Sequence changes in a minibinder against ribonuclease P protein component 1

The target was ribonuclease P protein component 1 from Candidatus Altarchaeota, a subunit of the enzyme that trims precursor tRNAs. The sequence used may represent a single domain.

Target sequence: MITPYNILRHELIGLYAEVSDAAHEGYKNIKGRVVDETRNTLTIETEGNEKKVPKDCVTLDITLPEGTIVRVDGKLLVARPEDRVKKKYRIRF

The site combined an exposed strand edge with a neighbouring patch near the target's N terminus. The binder was a 91-residue miniprotein.

Starting sequence: LNLGKSYMRKVGELSIHIMYDEDTGYLLVIIGVFDKERGRTISAVVEAEELDLNLIRSLRRILRDAAKYISKKEVRALREVIDDLERMANQ

The predicted pose of the binder on its target:
Amino acid sequence: MITPYNILRHELIGLYAEVSDAAHEGYKNIKGRVVDETRNTLTIETEGNEKKVPKDCVTLDITLPEGTIVRVDGKLLVARPEDRVKKKYRIRF
Amino acid sequence: LNLGKSYMRKVGELSIHIMYDEDTGYLLVIIGVFDKERGRTISAVVEAEELDLNLIRSLRRILRDAAKYISKKEVRALREVIDDLERMANQ
């Protein structure tokens, strides 16, 4: 289950997201379901269109299934989810 | 301020939770505030490999943004925690 404590390592596809701040005005207020995620981008479906948003220049408001909103600097989400999750194997040493 | 395993402070509708992530060992800071316009709690999440000045800079940005939504008492509480973290980062 996604929580504020694990969101940085959780897959974002399927979640509702909003760009609450951006260096580039063209990205501000893009909102909708996350439909794809790469190392450096999120693709957000809004009103039937797909908009690709770079992670490293935006602030994202991500709505959790229980209704709370997590605000995350997109720089913290750089990398694919599987790479973020797999980092825990480094702690075993 | 003593982080130990984790640290929690609540003042009004502001919550501050600081802990080390069990899986990564990274420092995790979660700041929750009630957003009156949305009628929901918004939790800002910041993570850093270590307590450093980049983390402090991020937290001060969060404080600046949150100041327009929370009380002066809540602002003071968040600022105090950030100031304590900055002192620790300079040690």

In the starting model, the binder's fourth strand paired with the target backbone at I69 and R71, while its second and third strands covered target P4 and Y5. All structures and outcomes were computed rather than measured, with each change judged from the predicted interface. Each round altered the best design so far, called the baseline.

1. The predicted affinity conferred by R38→T trailed that of the baseline. From a binder loop, R38 had formed salt bridges with target E18 and D61, while lying near the like charge of target R71. Threonine is short and neutral and cannot make such bridges, but the variant could not be placed reliably on the target, so the cause remained uncertain.

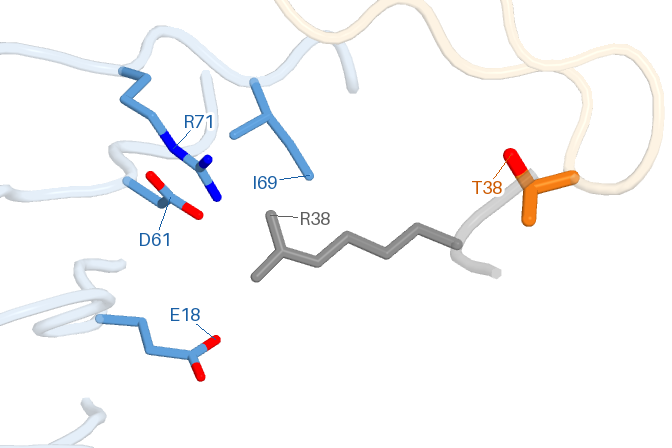
R38→T overlaid on the baseline pose, with the old side chain gray, the new one orange, and target E18, D61, I69 and R71 blue. These views use one predicted model apiece and draw its polar contacts as dashes; a bond that most other predictions lack is treated as absent in the text.

2. H17→N seemed to leave predicted affinity intact. On the binder's second strand, histidine had hydrogen-bonded to target Y5, whereas asparagine only grazed it. Binder D23 also lost its contact with target K88. Neither interaction appeared essential, but with no gain, H17 was kept.

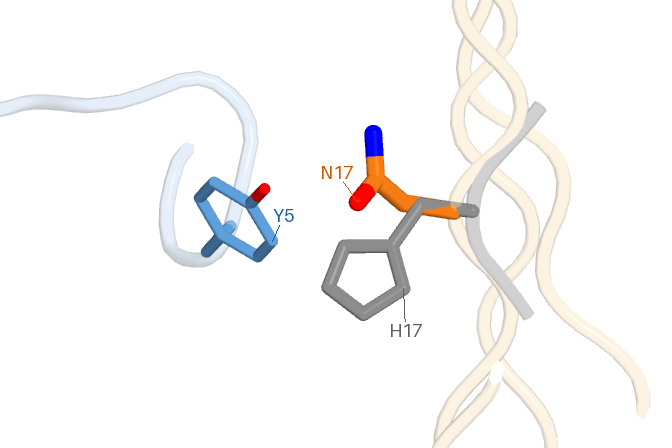
H17→N beside target Y5.

3. With R40→Q and I42→Q, modelled binding deteriorated relative to the baseline. Both fourth-strand residues had rested against target I69, and R40 had also hydrogen-bonded to the backbone of target G67. No dependable pose emerged. Polar amides may have covered the isoleucine poorly, although the two changes could not be judged separately.

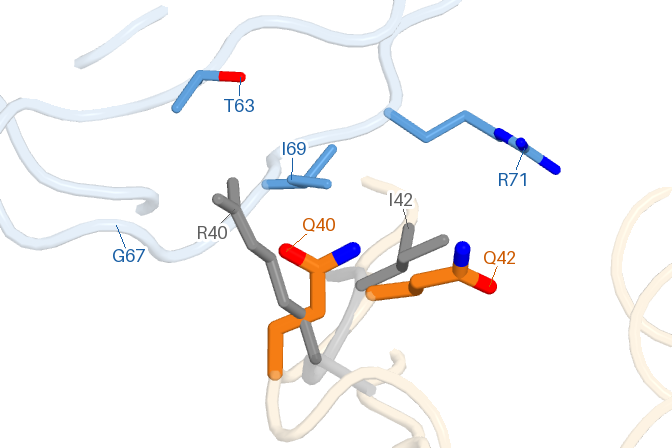
R40→Q and I42→Q overlaid on the baseline pose, with target T63, G67, I69 and R71.

4. The affinity computed for I30→A fell below that of the baseline. I30, on the binder's third strand, had packed against the rings of target P4 and Y5. The variant's placement was uncertain, but a lone methyl group was probably too small to fill that hydrophobic space.

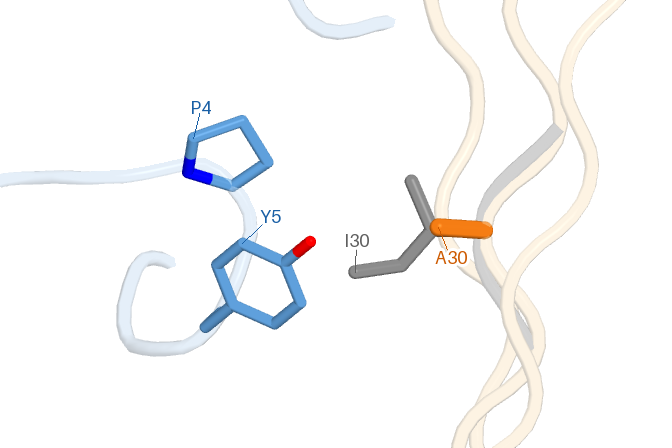
I30→A overlaid on the baseline pose, with target P4 and Y5.

5. E47→R seemed to diminish predicted affinity. This fourth-strand glutamate had lain against target L8 and formed a salt bridge with target R9. Reversing its charge plausibly turned attraction into repulsion, though the resulting complex was too uncertain to confirm this.

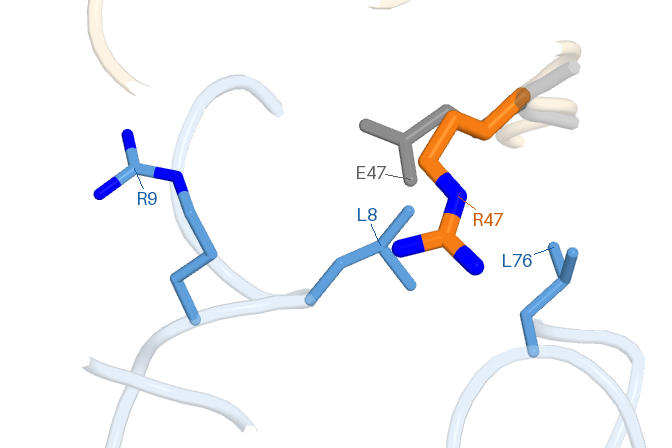
E47→R with target L8, R9 and L76.

6. With R38→N, modelled binding persisted essentially unchanged. The asparagine made no stable target contact, so the loop's salt bridges to target E18 and D61 were gone. The binder also shifted, and its R40 lost the hydrogen bond to target G67. The bridges therefore seemed dispensable, and the contacts did not explain why asparagine was tolerated when threonine was not. The baseline retained R38.

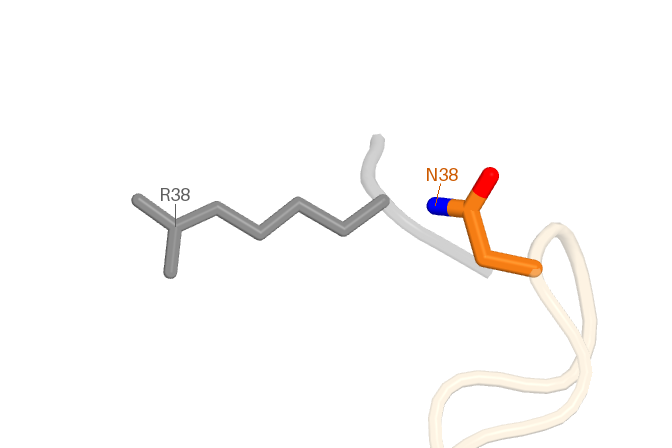
R38→N, with the earlier binder overlaid on the variant's pose.

7. The predicted affinity conferred by R38→K trailed that of the baseline. Lysine preserved the positive charge that had paired with target E18 and D61, yet gave no reliable pose. Since neutral asparagine had been tolerated, charge alone could not account for the preferences of this loop position.

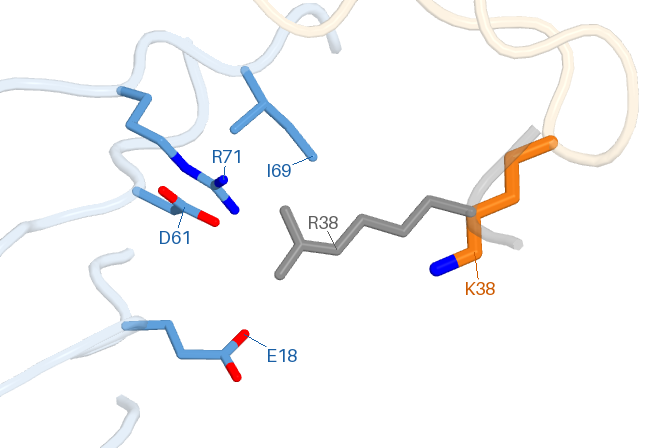
R38→K overlaid on the baseline pose, with target E18, D61, I69 and R71.

8. H17→M and G25→D together seemed to lower the expected affinity. Methionine removed the polar group that had bonded to target Y5. Aspartate added a charge at a third-strand glycine that had no lasting target contact, and might have strained the binder's own backbone. Without a settled pose, either change could have been responsible.

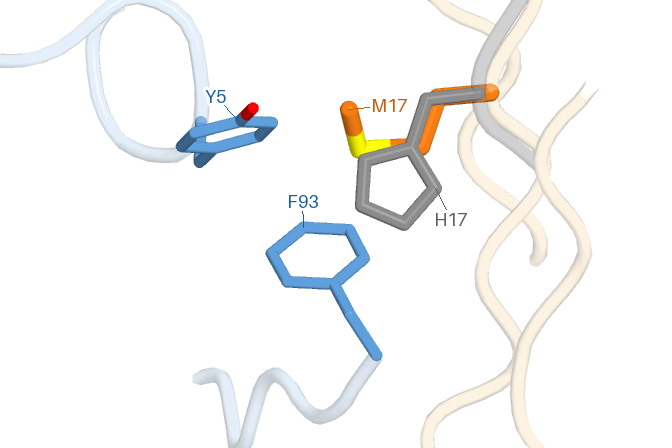
H17→M with target Y5 and F93.

9. With G25→F and V45→F, computed binding deteriorated. Binder G25 had made no consistent target contact, but V45, on the fourth strand, had nestled among target P4, L8 and V70 while its backbone paired with target R71. Phenylalanine may have been too large for that recess. The pose was uncertain, however, and loss of the glycine could also have mattered.

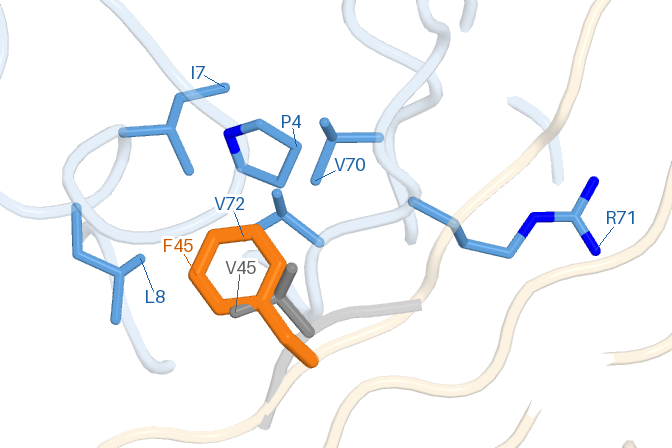
V45→F among target P4, I7, L8, V70, R71 and V72.

10. The affinity predicted for V46→F fell short of the baseline's. This fourth-strand valine had only brushed target L76, and the larger ring yielded no trustworthy complex. So marginal a contact offered little explanation for the decline.

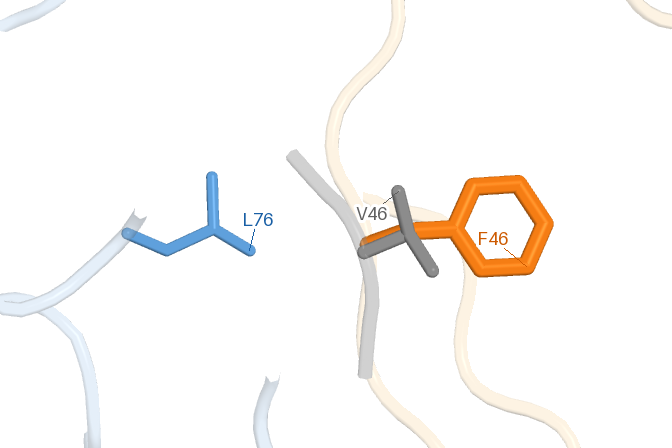
V46→F beside target L76.

11. H17→V seemed to diminish modelled affinity. Valine's side chain could not replace the hydrogen bond to target Y5, and the binder found no well-defined position. Taken with the tolerated asparagine and the less favorable methionine-containing variant, this suggested a preference for a polar side chain at binder position 17.

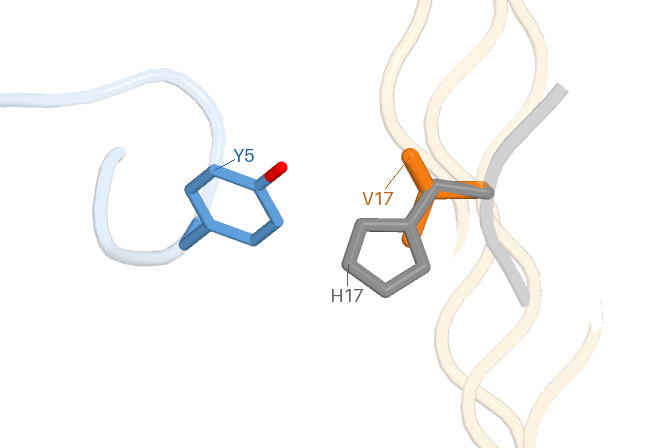
H17→V overlaid on the baseline pose, with target Y5.

12. With T24→Y, predicted binding weakened relative to the baseline. The small threonine, in a binder loop, had sat against target R9. An aromatic ring may have crowded this edge of the site, although no reliable pose was available to show it.

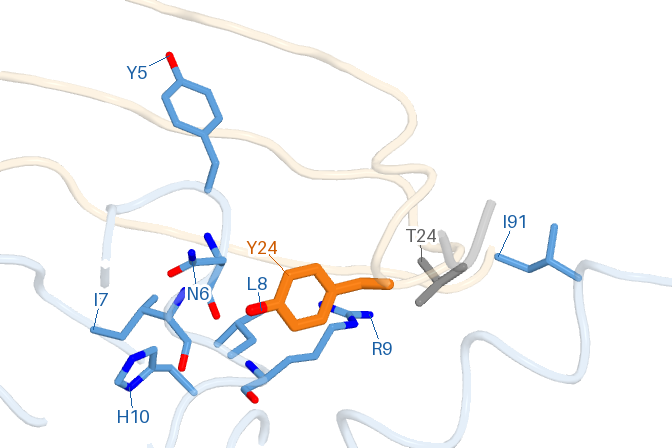
T24→Y overlaid on the baseline pose, with target Y5 through H10 and I91.

13. The computed affinity conferred by T24→M and R38→K trailed that of the baseline. These changes altered two binder loops, one that had touched target R9 and one that had bridged to target E18 and D61. The new contacts could not be established. Because R38→K had been unfavorable alone, the result said little about methionine.

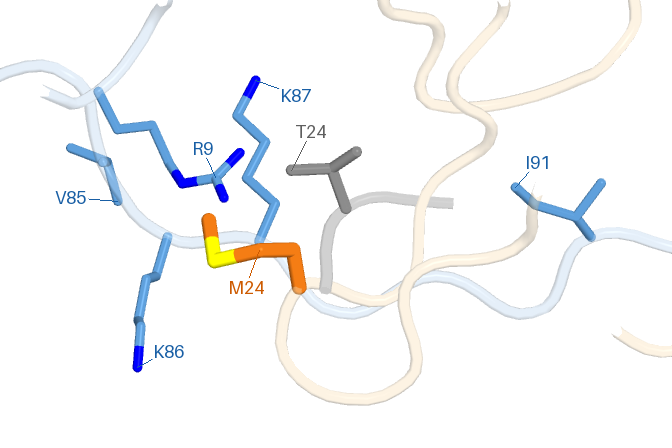
T24→M with target R9, V85, K86, K87 and I91.

14. E22→Y and R40→L seemed to reduce predicted affinity. Binder loop residue E22 had no regular partner on the target, whereas R40 had both covered target I69 and bonded to the backbone of target G67. Leucine could offer packing but no side-chain hydrogen bond. That loss might have contributed, but the pose was unresolved, neither change was tested alone, and round 6 had lost the same bond without penalty.

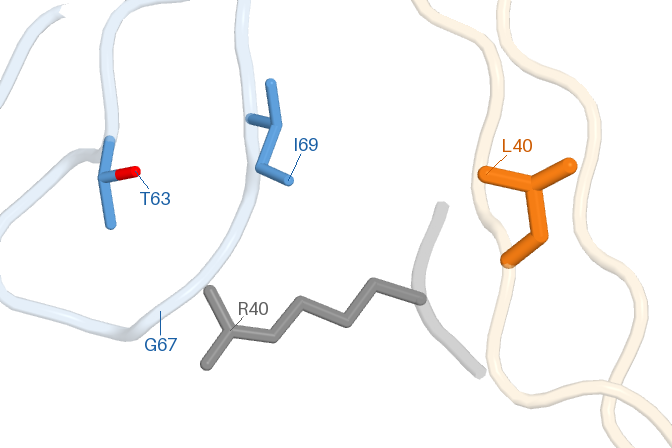
R40→L overlaid on the baseline pose, with target T63, G67 and I69.

15. With I30→L and S43→V, modelled binding improved greatly. Leucine maintained the third strand's packing against target P4 and Y5. On the fourth strand, valine kept serine's backbone hydrogen bonds to target I69 and R71 and added a contact with target P4, while binder D23 parted from target K88. Valine favors strand geometry and offers a nonpolar surface to proline, which may explain the gain, though the credit belonged to the pair. Both changes entered the baseline.

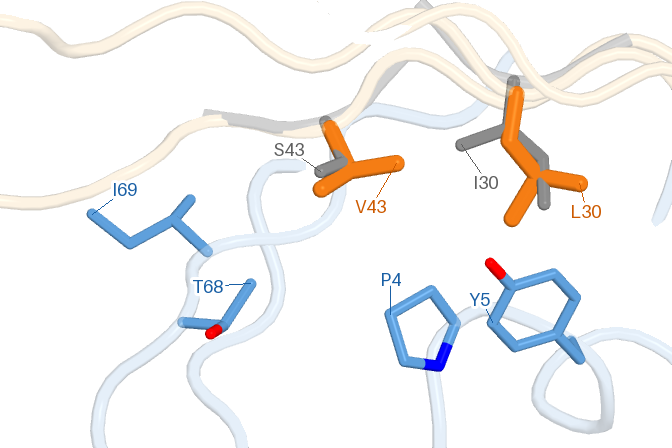
S43→V and I30→L with target P4, Y5, T68 and I69.

16. The predicted affinity conferred by Y26→Q and L30→Y fell far below that of the new baseline. On the third strand, Y26 had lightly touched target K87 and R92, and glutamine held no lasting contact. Y30 still met target P4 and Y5, but the binder moved: its V45 left target L8 and V70, and its E47 left L8. New contacts of binder M19, D21 and E22 with target I91, Y89 and R92, respectively, did not compensate. The larger residue at position 30 may have displaced the sheet, although its effect was not isolated.

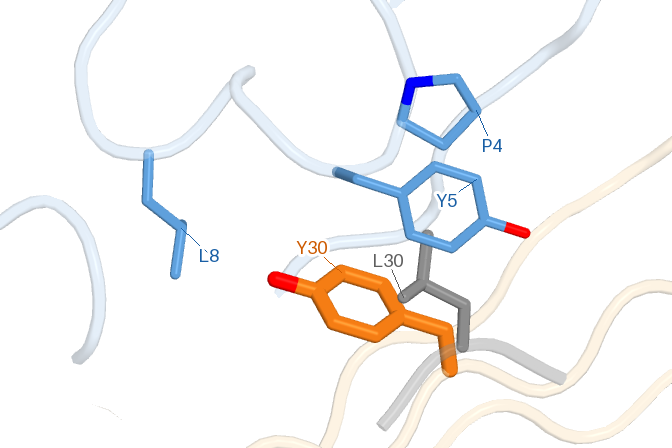
L30→Y with target P4, Y5 and L8.

17. T41→R seemed to enhance predicted affinity. Both residues made the same backbone hydrogen bond from the fourth strand to target I69, and elsewhere binder E47 gained a hydrogen bond to target Y89. The arginine side chain acquired no partner of its own, so the local contacts left the improvement unexplained. R41 was carried forward.

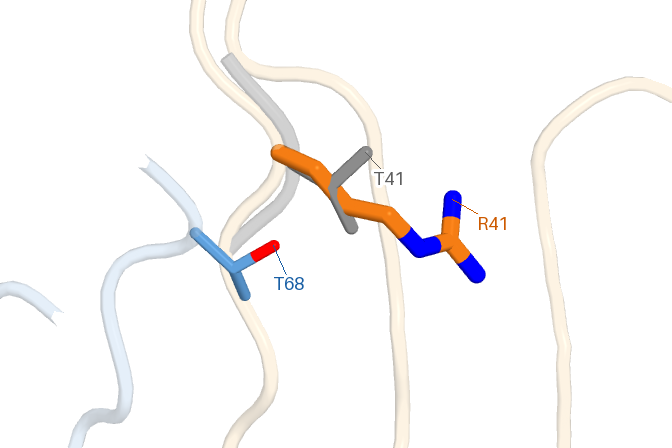
T41→R beside target T68.

18. With A44→Y, computed binding improved relative to the baseline. The fourth-strand alanine had scarcely reached target R71, whereas tyrosine packed against it, as aromatic rings often do with arginine. The binder's helix also engaged R71, through a salt bridge from D65 and a hydrogen bond from Y69. These gains apparently outweighed the approach of positively charged binder K68 to R71 and the loss of the bond between binder E47 and target Y89. Y44 joined the baseline.

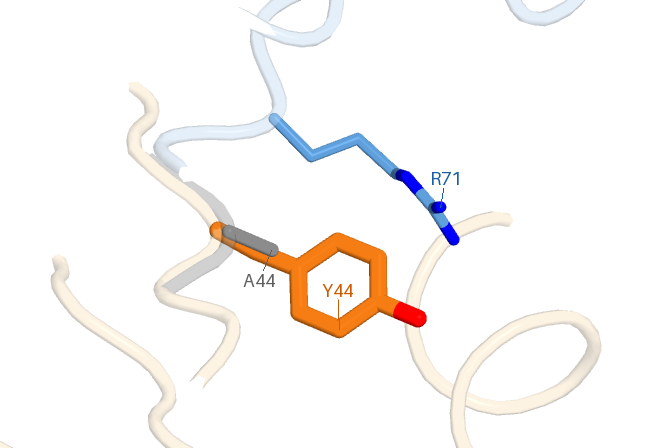
A44→Y beside target R71.

19. The predicted affinity conferred by R41→N roughly equalled that of the baseline. The backbone hydrogen bond to target I69 persisted, suggesting that the earlier gain at this position required neither a positive charge nor a long side chain. R41 was retained.

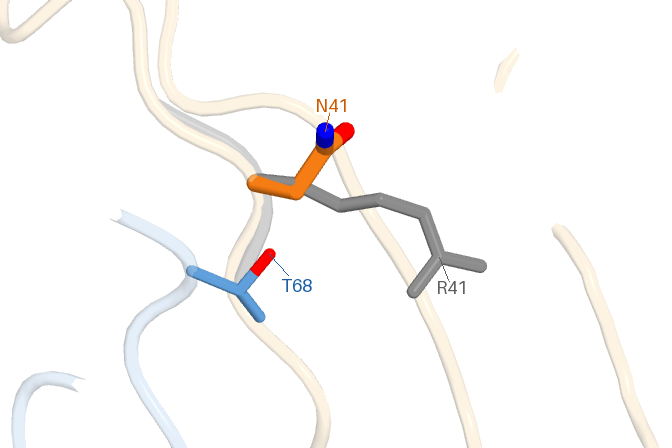
R41→N beside target T68.

The best design overall came from round 18. It carried I30→L, T41→R, S43→V and A44→Y, had a confidently modelled interface, and was predicted to bind far better than the starting design.

Final sequence: LNLGKSYMRKVGELSIHIMYDEDTGYLLVLIGVFDKERGRRIVYVVEAEELDLNLIRSLRRILRDAAKYISKKEVRALREVIDDLERMANQ

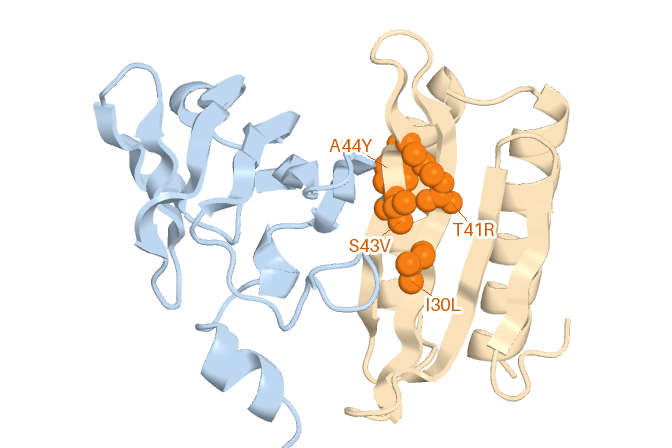
The final complex, with the target pale blue, the binder pale orange, and side chains that differ from the start as orange spheres.

The predictions favored a binder that paired its fourth strand with the target backbone at I69 and R71, through positions 41, 43 and 45, and covered the adjacent patch with moderately sized hydrophobic side chains. Binder M19, L28 and L30 lay against target Y5, while L30, V43 and V45 gathered around target P4, with V45 also reaching target L8 and V70. Around this core, they favored tyrosine at binder position 44 against target R71, supported by binder D65 and Y69, an acidic residue at 47 facing target R9, and a polar residue at 17 beside target Y5. Arginine and asparagine served about equally at both 38 and 41.

The predictions disfavored alanine at binder position 30, charge reversal at 47, valine at 17, threonine or lysine at 38, and the aromatic residues tried at 24 and 46. Paired changes also argued, less directly, for keeping G25, Y26, R40 and I42 and for avoiding bulky rings at 30 and 45.